# Nanobody substitutions against an acyl carrier protein

The target is an acyl carrier protein from Saccharothrix.

Target sequence: MADDKRLAEDAEDLRELIADILELPVAEVTDDAHFIDELEVDSLSAMHIVINLEKRYGIKVTDEEFKAVDSFADVRELVAAKRGAGS

Starting nanobody, numbered sequentially like the target: EVQLVESGGGLVQAGGSLRLFCAASGFTVSGKSIAWLRQAPGKRREWVALINSRGGIIYADSVKDRFTISRDNAKNTVSLQMNSLKPEDTAIYFCARPEGLDIDLWGQGTQVTVSS

In silico complex, binder last:
């Protein structure tokens, strides 16, 4: 199991990745900022996020599952849950 | 002694319903994310449902509209209501706590068997 410092750094690396995809300052991608309503994520950006999640973490995320994701906190928690499944 | 303990598993006929419970001790489920996963005989473990720290809910496509996850903060539990059960739902069901980008706590599992 990874120590707490590695887990925090991994989560912040993911925030930076998403901010880069969205072309936003990382400070705007807060845990609670709503992807569609506040950050104006469109379907192309959502697809890029999903592709990068799948590539980085070796997980599968369907369109229907990602439609239920509203914020960065949701992404983090979904990634954790998906990584608990067999890969 | 931080624990998750599942209960409510059993044998049920196809088309029936069953309610699973996940009891937390050593921490409160309020403000935490809790997931359900399952593993059928001879298969890889798969994710079933997630209730996030703010009450948002995501289901796997295979169980959407049939299963309902919920949180009871007063009892410090998360439950999984499973309706319209199919033989394919036969598995050991685990609750788990996502933390950061990984699961840091697993329950021991409860068996669900759906007969035709």
């Amino acid at each position: 199991m990874a120590d707490d410092k590695r887990l925090a750094e991994d989560a912040e690396d993911l925030r930076e990745l998403i901010a880069d995809i969205l072309e936003l300052p990382v400070a705007e991608v807060t845990d609670d900022a709503h992807f569609i309503d506040e950050l104006e994520v469109d379907s192309l950006s959502a697809m890029h996020i999903v592709i990068n999640l799948e590539k980085r973490y070796g997980i599968k995320v369907t369109d229907e599952e990602f439609k239920a994701v509203d914020s960065f906190a949701d992404v983090r928690e979904l990634v954790a849950a998906k990584r608990g499944a067999g890969s | 002694e931080v624990q998750l303990v599942e209960s409510g598993g059993g044998l049920v006929q196809a088309g029936g319903s069953l309610r699973l419970f996940c009891a937390a001790s050593g921490f409160t489920v309020s403000g935490k994310s809790i997931a359900w996963l399952r593993q059928a005989p001879g298969k890889r473990r798969e994710w079933v449902a997630l209730i996030n720290s703010r009450g948002g809910i995501i289901y796997a496509d295979s169980v959407k509209d049939r299963f309902t996850i919920s949180r009871d903060n007063a009892k410090n539990t998360v439950s999984l209501q499973m309706n319209s059960l199919k033989p394919e739902d036969t598995a050991i069901y685990f609750c788990a706590r996502p933390e950061g980008l990984d699961i840091d706590l697993w329950g021991q599992g409860t068996q669900v068997t759906v007969s035709s």

All structures and binding effects here are computational predictions, with no experimental measurement behind them.

## S33D/N52F/I58T

What happens when the binder takes S33D in CDR1 with N52F/I58T in CDR2? The combination is predicted to be strongly deleterious. In the parent, S33 rests against target E77, N52 hydrogen-bonds to target D74, and I58 lies against target E65, A68 and L78. The new design cannot be placed reliably. Aspartate beside E77 may be repelled, but no substitution can be singled out.

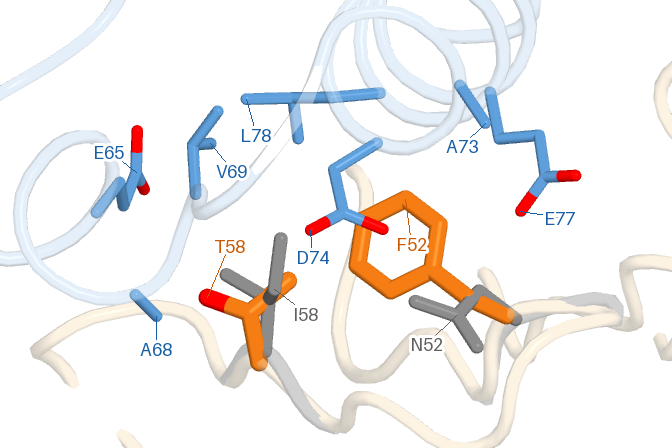
I58T and N52F on the parent's pose near target A68, D74 and L78, with old side chains gray, new ones orange and target residues blue. Throughout, dashed lines are the polar contacts of just the one model drawn; the text follows the consensus of the predictions, so the two can differ.

## L101N

Can a polar residue replace leucine in CDR3? L101N is predicted to be deleterious. Leucine nestles against target D10, A11, Y57, R76 and V79. Asparagine keeps the backbone hydrogen bond to target R83 and adds bonds to Y57 and the D10 backbone, but loses the packing with A11, R76 and V79. Binder D61 also loses its bond to target T62. The new bonds apparently cannot replace hydrophobic contact.

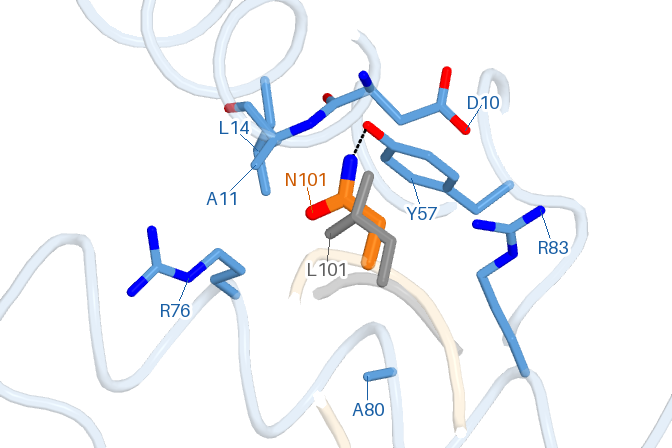
L101N among target D10, A11, Y57 and R76.

## S33M/I57T/L101A

How does a substitution in each CDR fare? The predicted effect of S33M/I57T/L101A is strongly deleterious. No dependable binding mode emerges. Binder I57 only grazed target A68, whereas alanine removes most of the well-packed L101 side chain and methionine adds bulk beside target E77. Their separate costs are unresolved here.

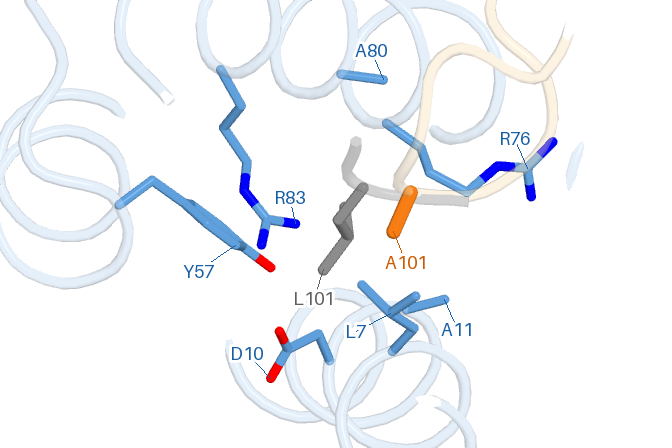
L101A near target D10, A11, Y57 and R76.

## P98F

What does an aromatic ring do early in CDR3? P98F is predicted to be strongly deleterious. Proline makes light contact with target E77, A80 and A81, and with phenylalanine the placement becomes uncertain. The ring may not fit against this helix, or the loop may need proline's rigidity.

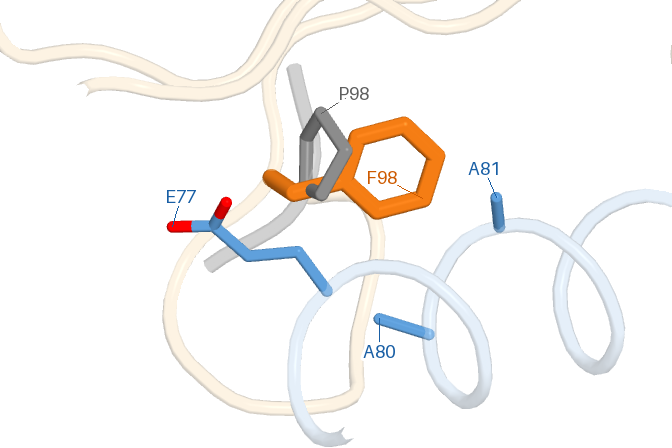
P98F beside target E77, A80 and A81.

## S33M

What does methionine in CDR1 do alone? By itself, S33M is predicted to be strongly deleterious. Serine fits against target E77, while methionine leaves no reliable complex, suggesting that space is tight. This substitution could account for the S33M/I57T/L101A result.

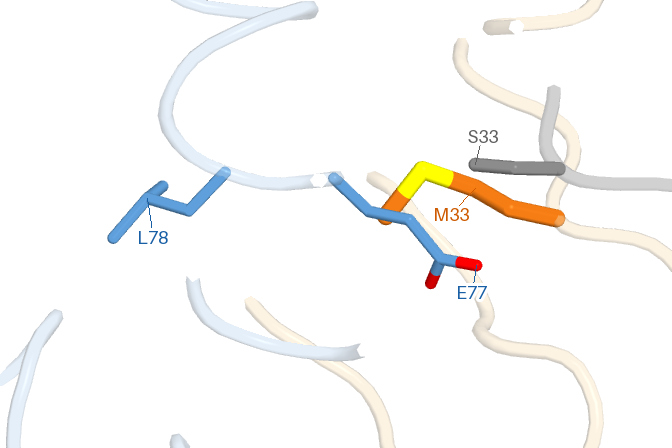
S33M beside target E77 and L78.

## R54H/E99V/G100W

How do histidine in CDR2 and two hydrophobic CDR3 residues combine? R54H/E99V/G100W comes out as strongly deleterious in the prediction. Where glycine brushed target R76 and A80, tryptophan lies against L7, A8, A11 and R76. However, histidine gives up R54's salt bridges to target D32 and D74, and binder D102 loses its bridge to target R83. Valine has no lasting contact where E99 skimmed target A80. The lost charge pairs may outweigh the added packing.

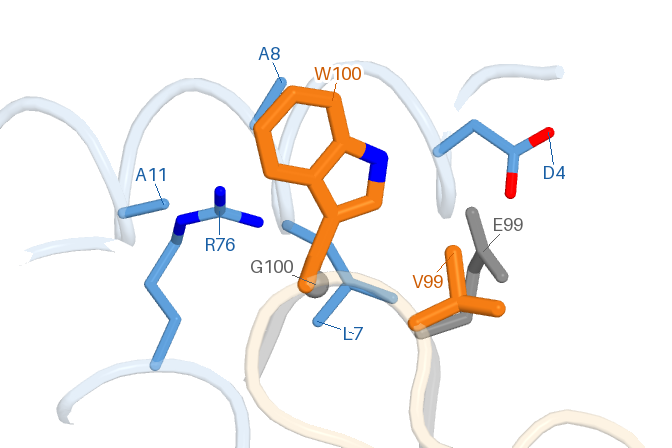
G100W and E99V near target L7, A8, A11 and R76.

## N52L/R54G/D102E

What follows from N52L/R54G in CDR2 with D102E in CDR3? This design is predicted to be strongly deleterious. The nanobody adopts a different pose: L52 meets target I51 and E54, the G54 backbone bonds to target E54, and E102 skims target H48. The parent's links from these positions to target D32, D74 and R83 are gone, so together they may help fix its orientation.

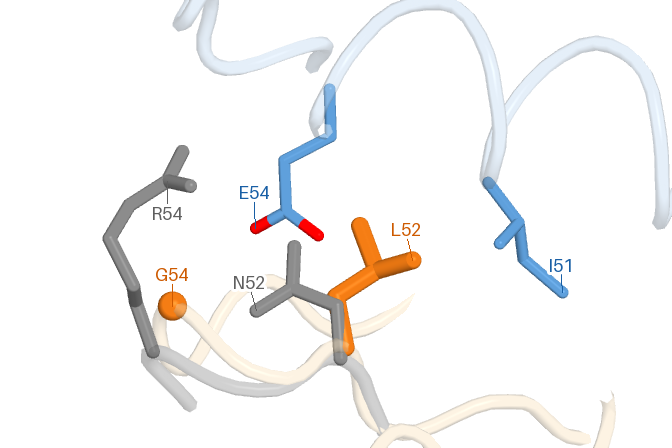
R54G and N52L near target I51 and E54, with the old binder laid onto the new pose.

## I103L

Does the branching of this CDR3 side chain matter? I103L is predicted to be neutral. Isoleucine contacts target G84, and leucine extends that to A80 and A81, while binder R54 settles against target D32. Either isomer seems to suit these small residues, and the parent is kept.

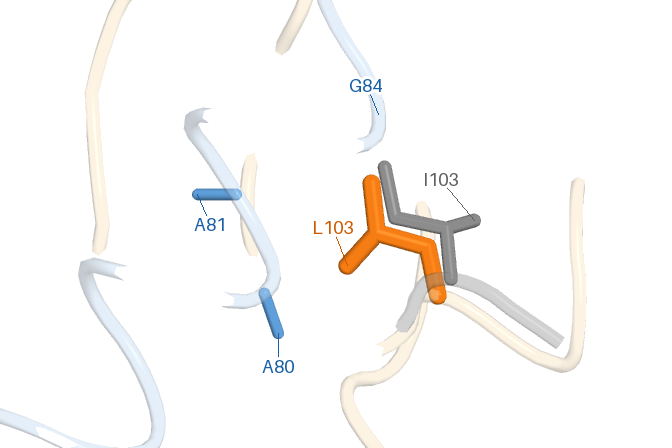
I103L against target A80, A81 and G84.

## I103W

And tryptophan at the same position? The prediction for I103W is strongly deleterious. Isoleucine's contact with target G84 gives way to an uncertain complex. Since leucine is tolerated, the much larger ring probably crowds the helix.

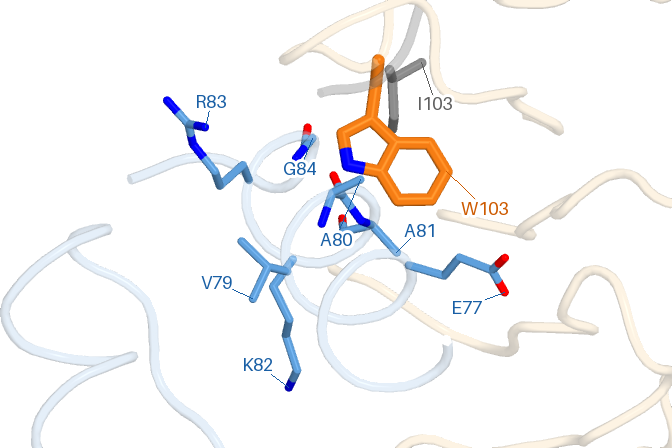
I103W on the parent's pose near target A80, A81 and G84.

## L50S

What if this CDR2 leucine becomes small and polar? L50S is predicted to be strongly deleterious. Leucine presses against target E77 and L78, and with serine no trustworthy arrangement is found. The hydrophobic cover over L78 is probably central to the interface.

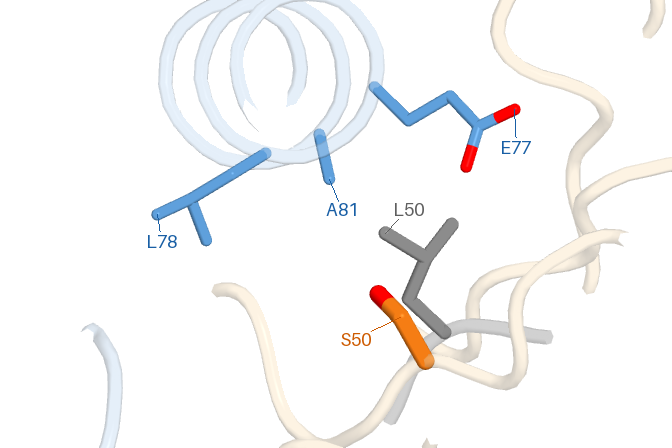
L50S facing target E77, L78 and A81.

## D102Y

How much does this CDR3 charge matter? D102Y is neutral in the prediction. Aspartate's salt bridge to target R83 is replaced by glancing tyrosine contacts with K5, E9, A80 and R83. The bridge appears dispensable on its own, and the parent stays.

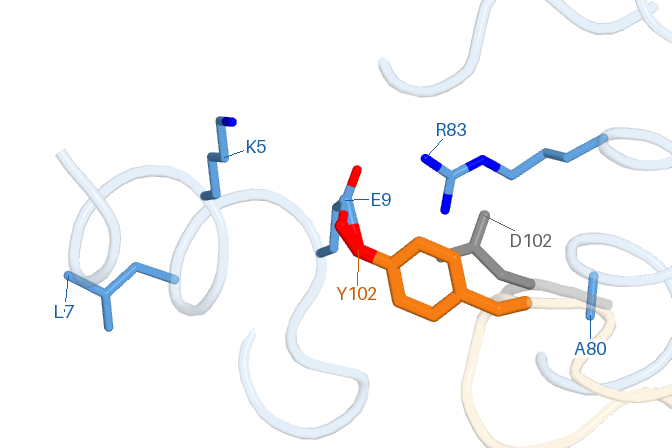
D102Y near target K5, E9, A80 and R83.

## G100F

What does phenylalanine do in place of the CDR3 glycine? G100F is predicted to be deleterious. Glycine's light contact with target R76 and A80 becomes packing against L7 and A8, but binder S53 loses its backbone hydrogen bond to target E77. As with tryptophan here, reaching the target's first helix may disturb contacts elsewhere.

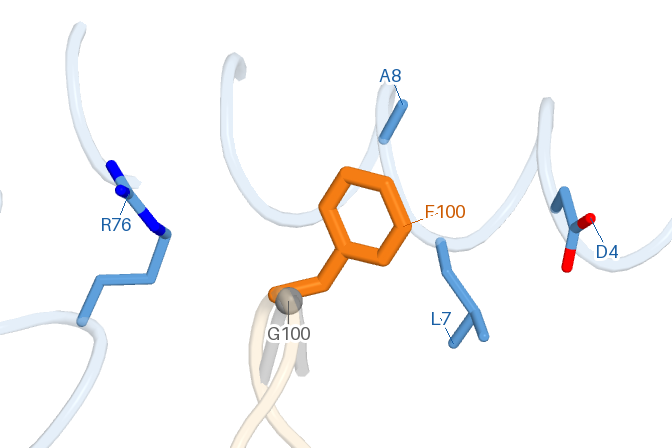
G100F near target L7, A8 and R76.

## S33M/I58V/L101A

What if I58V in CDR2 accompanies S33M and L101A? The computed effect is strongly deleterious, and the binder finds no reliable position. Valine shortens the side chain facing target E65, A68 and L78, and alanine trims the one facing target Y57 and V79. Because S33M alone does comparable harm, little can be learned about either.

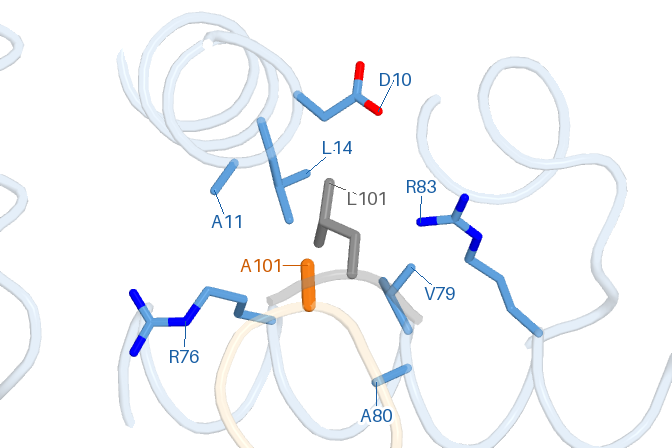
L101A near target D10, A11, R76 and V79.

## N52Q/I57E/P98Y

How does N52Q/I57E in CDR2 fare with P98Y in CDR3? Together they are predicted to be strongly deleterious. The complex is too uncertain to show whether glutamine keeps N52's bond to target D74, or how glutamate sits near target A68. Tyrosine beside target A80 and A81 is a plausible cause, given P98F, but is not isolated.

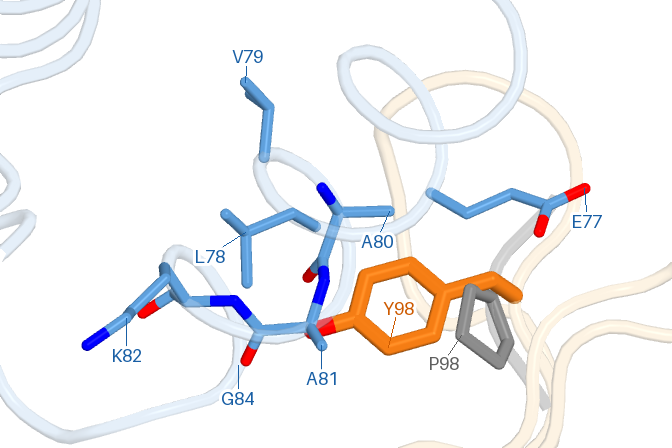
P98Y on the parent's pose near target E77, A80 and A81.

## N52R/L101F/I103V

What about arginine in CDR2 with two hydrophobic exchanges in CDR3? N52R/L101F/I103V is predicted to be strongly deleterious. No credible pose remains. Arginine could in principle pair with target D74, while phenylalanine enlarges the residue against target Y57 and V79, and valine shrinks the one at target G84. Which is responsible is unknown.

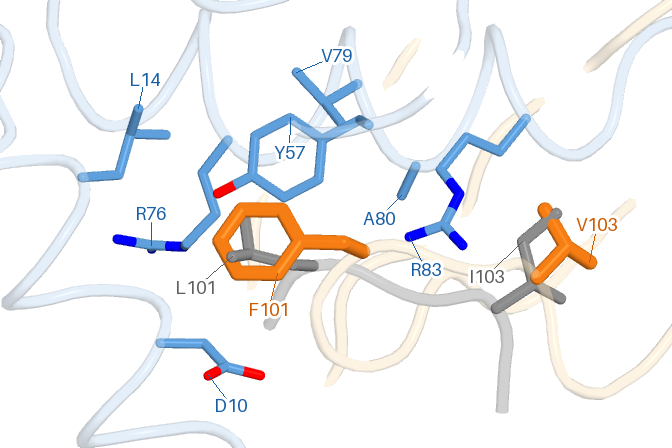
L101F and I103V near target Y57, V79, A80 and R83.

## I58A

What happens when this CDR2 isoleucine is cut back to alanine? I58A is predicted to be beneficial, and becomes the parent. Alanine only brushes target E65 and A68 and no longer reaches L78. Binder L50 and P98 gain packing with target A81, while binder W47, L50 and D61 lose contacts with target L78, E77 and T62, respectively. The binder may settle differently, but the contacts do not clearly explain the gain.

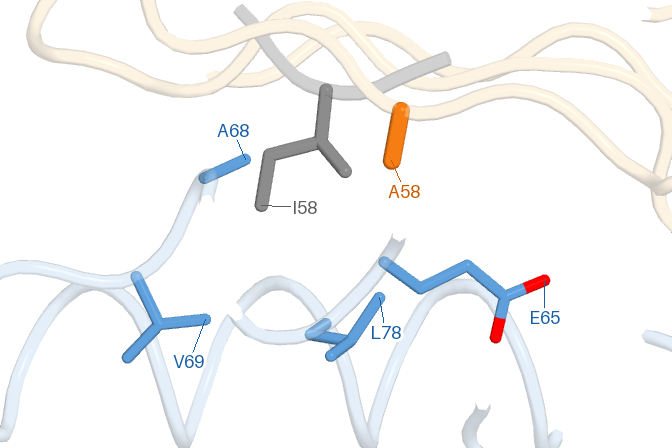
I58A near target E65, A68 and L78.

## S33Y/Y59H/G100W

How does the I58A parent respond to a new ring in each CDR? S33Y/Y59H/G100W is predicted to be strongly deleterious. Its position on the target is unresolved. Binder Y59 only skimmed target E65, so bulk at 33, beside target E77, and at 100 is the likelier cause, consistent with S33M and G100F.

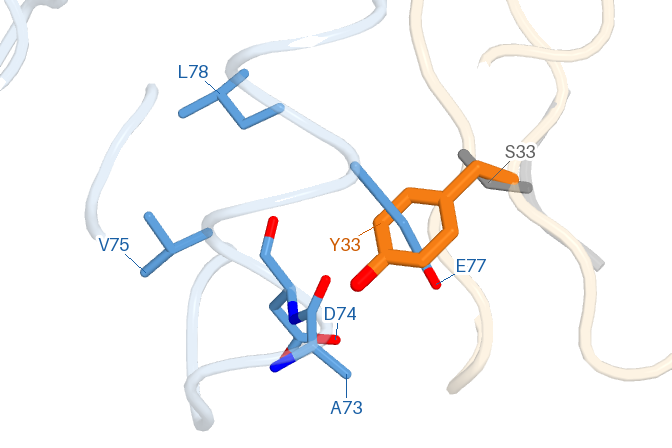
S33Y on the parent's pose near target D74, E77 and L78.

## S33A

What does removing the hydroxyl from this CDR1 serine do? The prediction for S33A is beneficial, and it joins I58A in the parent. Alanine rests against target E77 as serine did, and binder K64 gains a salt bridge to target E64. A small nonpolar group may suit this tight spot by avoiding a buried hydroxyl.

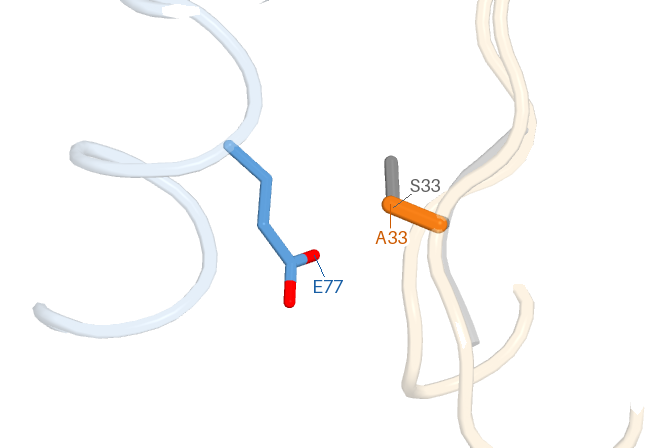
S33A beside target E77.

## N52K/A58I/Y59R

What if CDR2 takes two positive charges and returns to isoleucine at 58? N52K/A58I/Y59R is predicted to be beneficial, and is carried forward. Where asparagine hydrogen-bonded to target D74, lysine forms salt bridges with D70 and D74 and bonds to the A68 backbone. Isoleucine again lies against target E65, A68 and L78, and the W47, L50 and D61 contacts lost with I58A return as those gained at target A81 go. R59, like tyrosine, only grazes target E65. Lysine's fit to the acidic patch is an attractive explanation, though no design tests it alone.

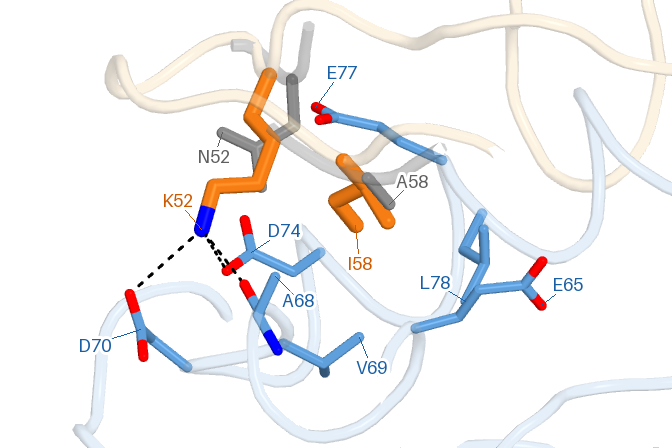
N52K and A58I among target E65, A68, D70, D74 and L78.

## What this target wants from a binder

The best design carries S33A/N52K/Y59R, with the original I58 restored. It is predicted to bind far better than the start, with a confidently modelled interface.

Final sequence: EVQLVESGGGLVQAGGSLRLFCAASGFTVSGKAIAWLRQAPGKRREWVALIKSRGGIIRADSVKDRFTISRDNAKNTVSLQMNSLKPEDTAIYFCARPEGLDIDLWGQGTQVTVSS

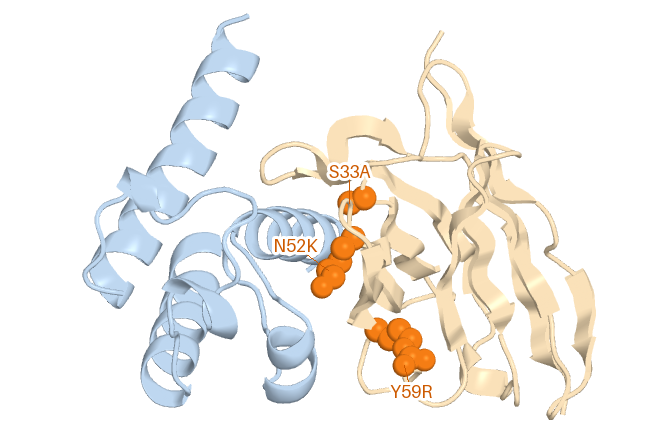
The final complex, with the target pale blue, the binder pale orange and side chains that differ from the start as orange spheres.

The predictions favor hydrophobic contact along the target's last helix. Binder L50 and framework W47 cover target L78, and L101 sits against target A11, Y57 and V79. Making either leucine polar is unfavorable. Framework L37, R44, R45 and W106 hold the target's end, from G84 to S87, although they were never varied.

Toward the acidic patch, the predictions favor positive and polar CDR2 residues: K52 with target D70 and D74, R54 with target D32, and S53 with target E77. Positions 52, 54 and 59 changed only in combinations, and a design containing R52 fared badly, so charge alone is no guarantee.

Elsewhere, size seems decisive. The predictions favor alanine at binder position 33, proline at 98, glycine at 100, and isoleucine or leucine at 103. Position 58 accepts alanine or isoleucine, and 102 accepts aspartate or tyrosine. They argue against bulk at 33 and aromatic rings at 98, 100 or 103, even where a ring adds contact.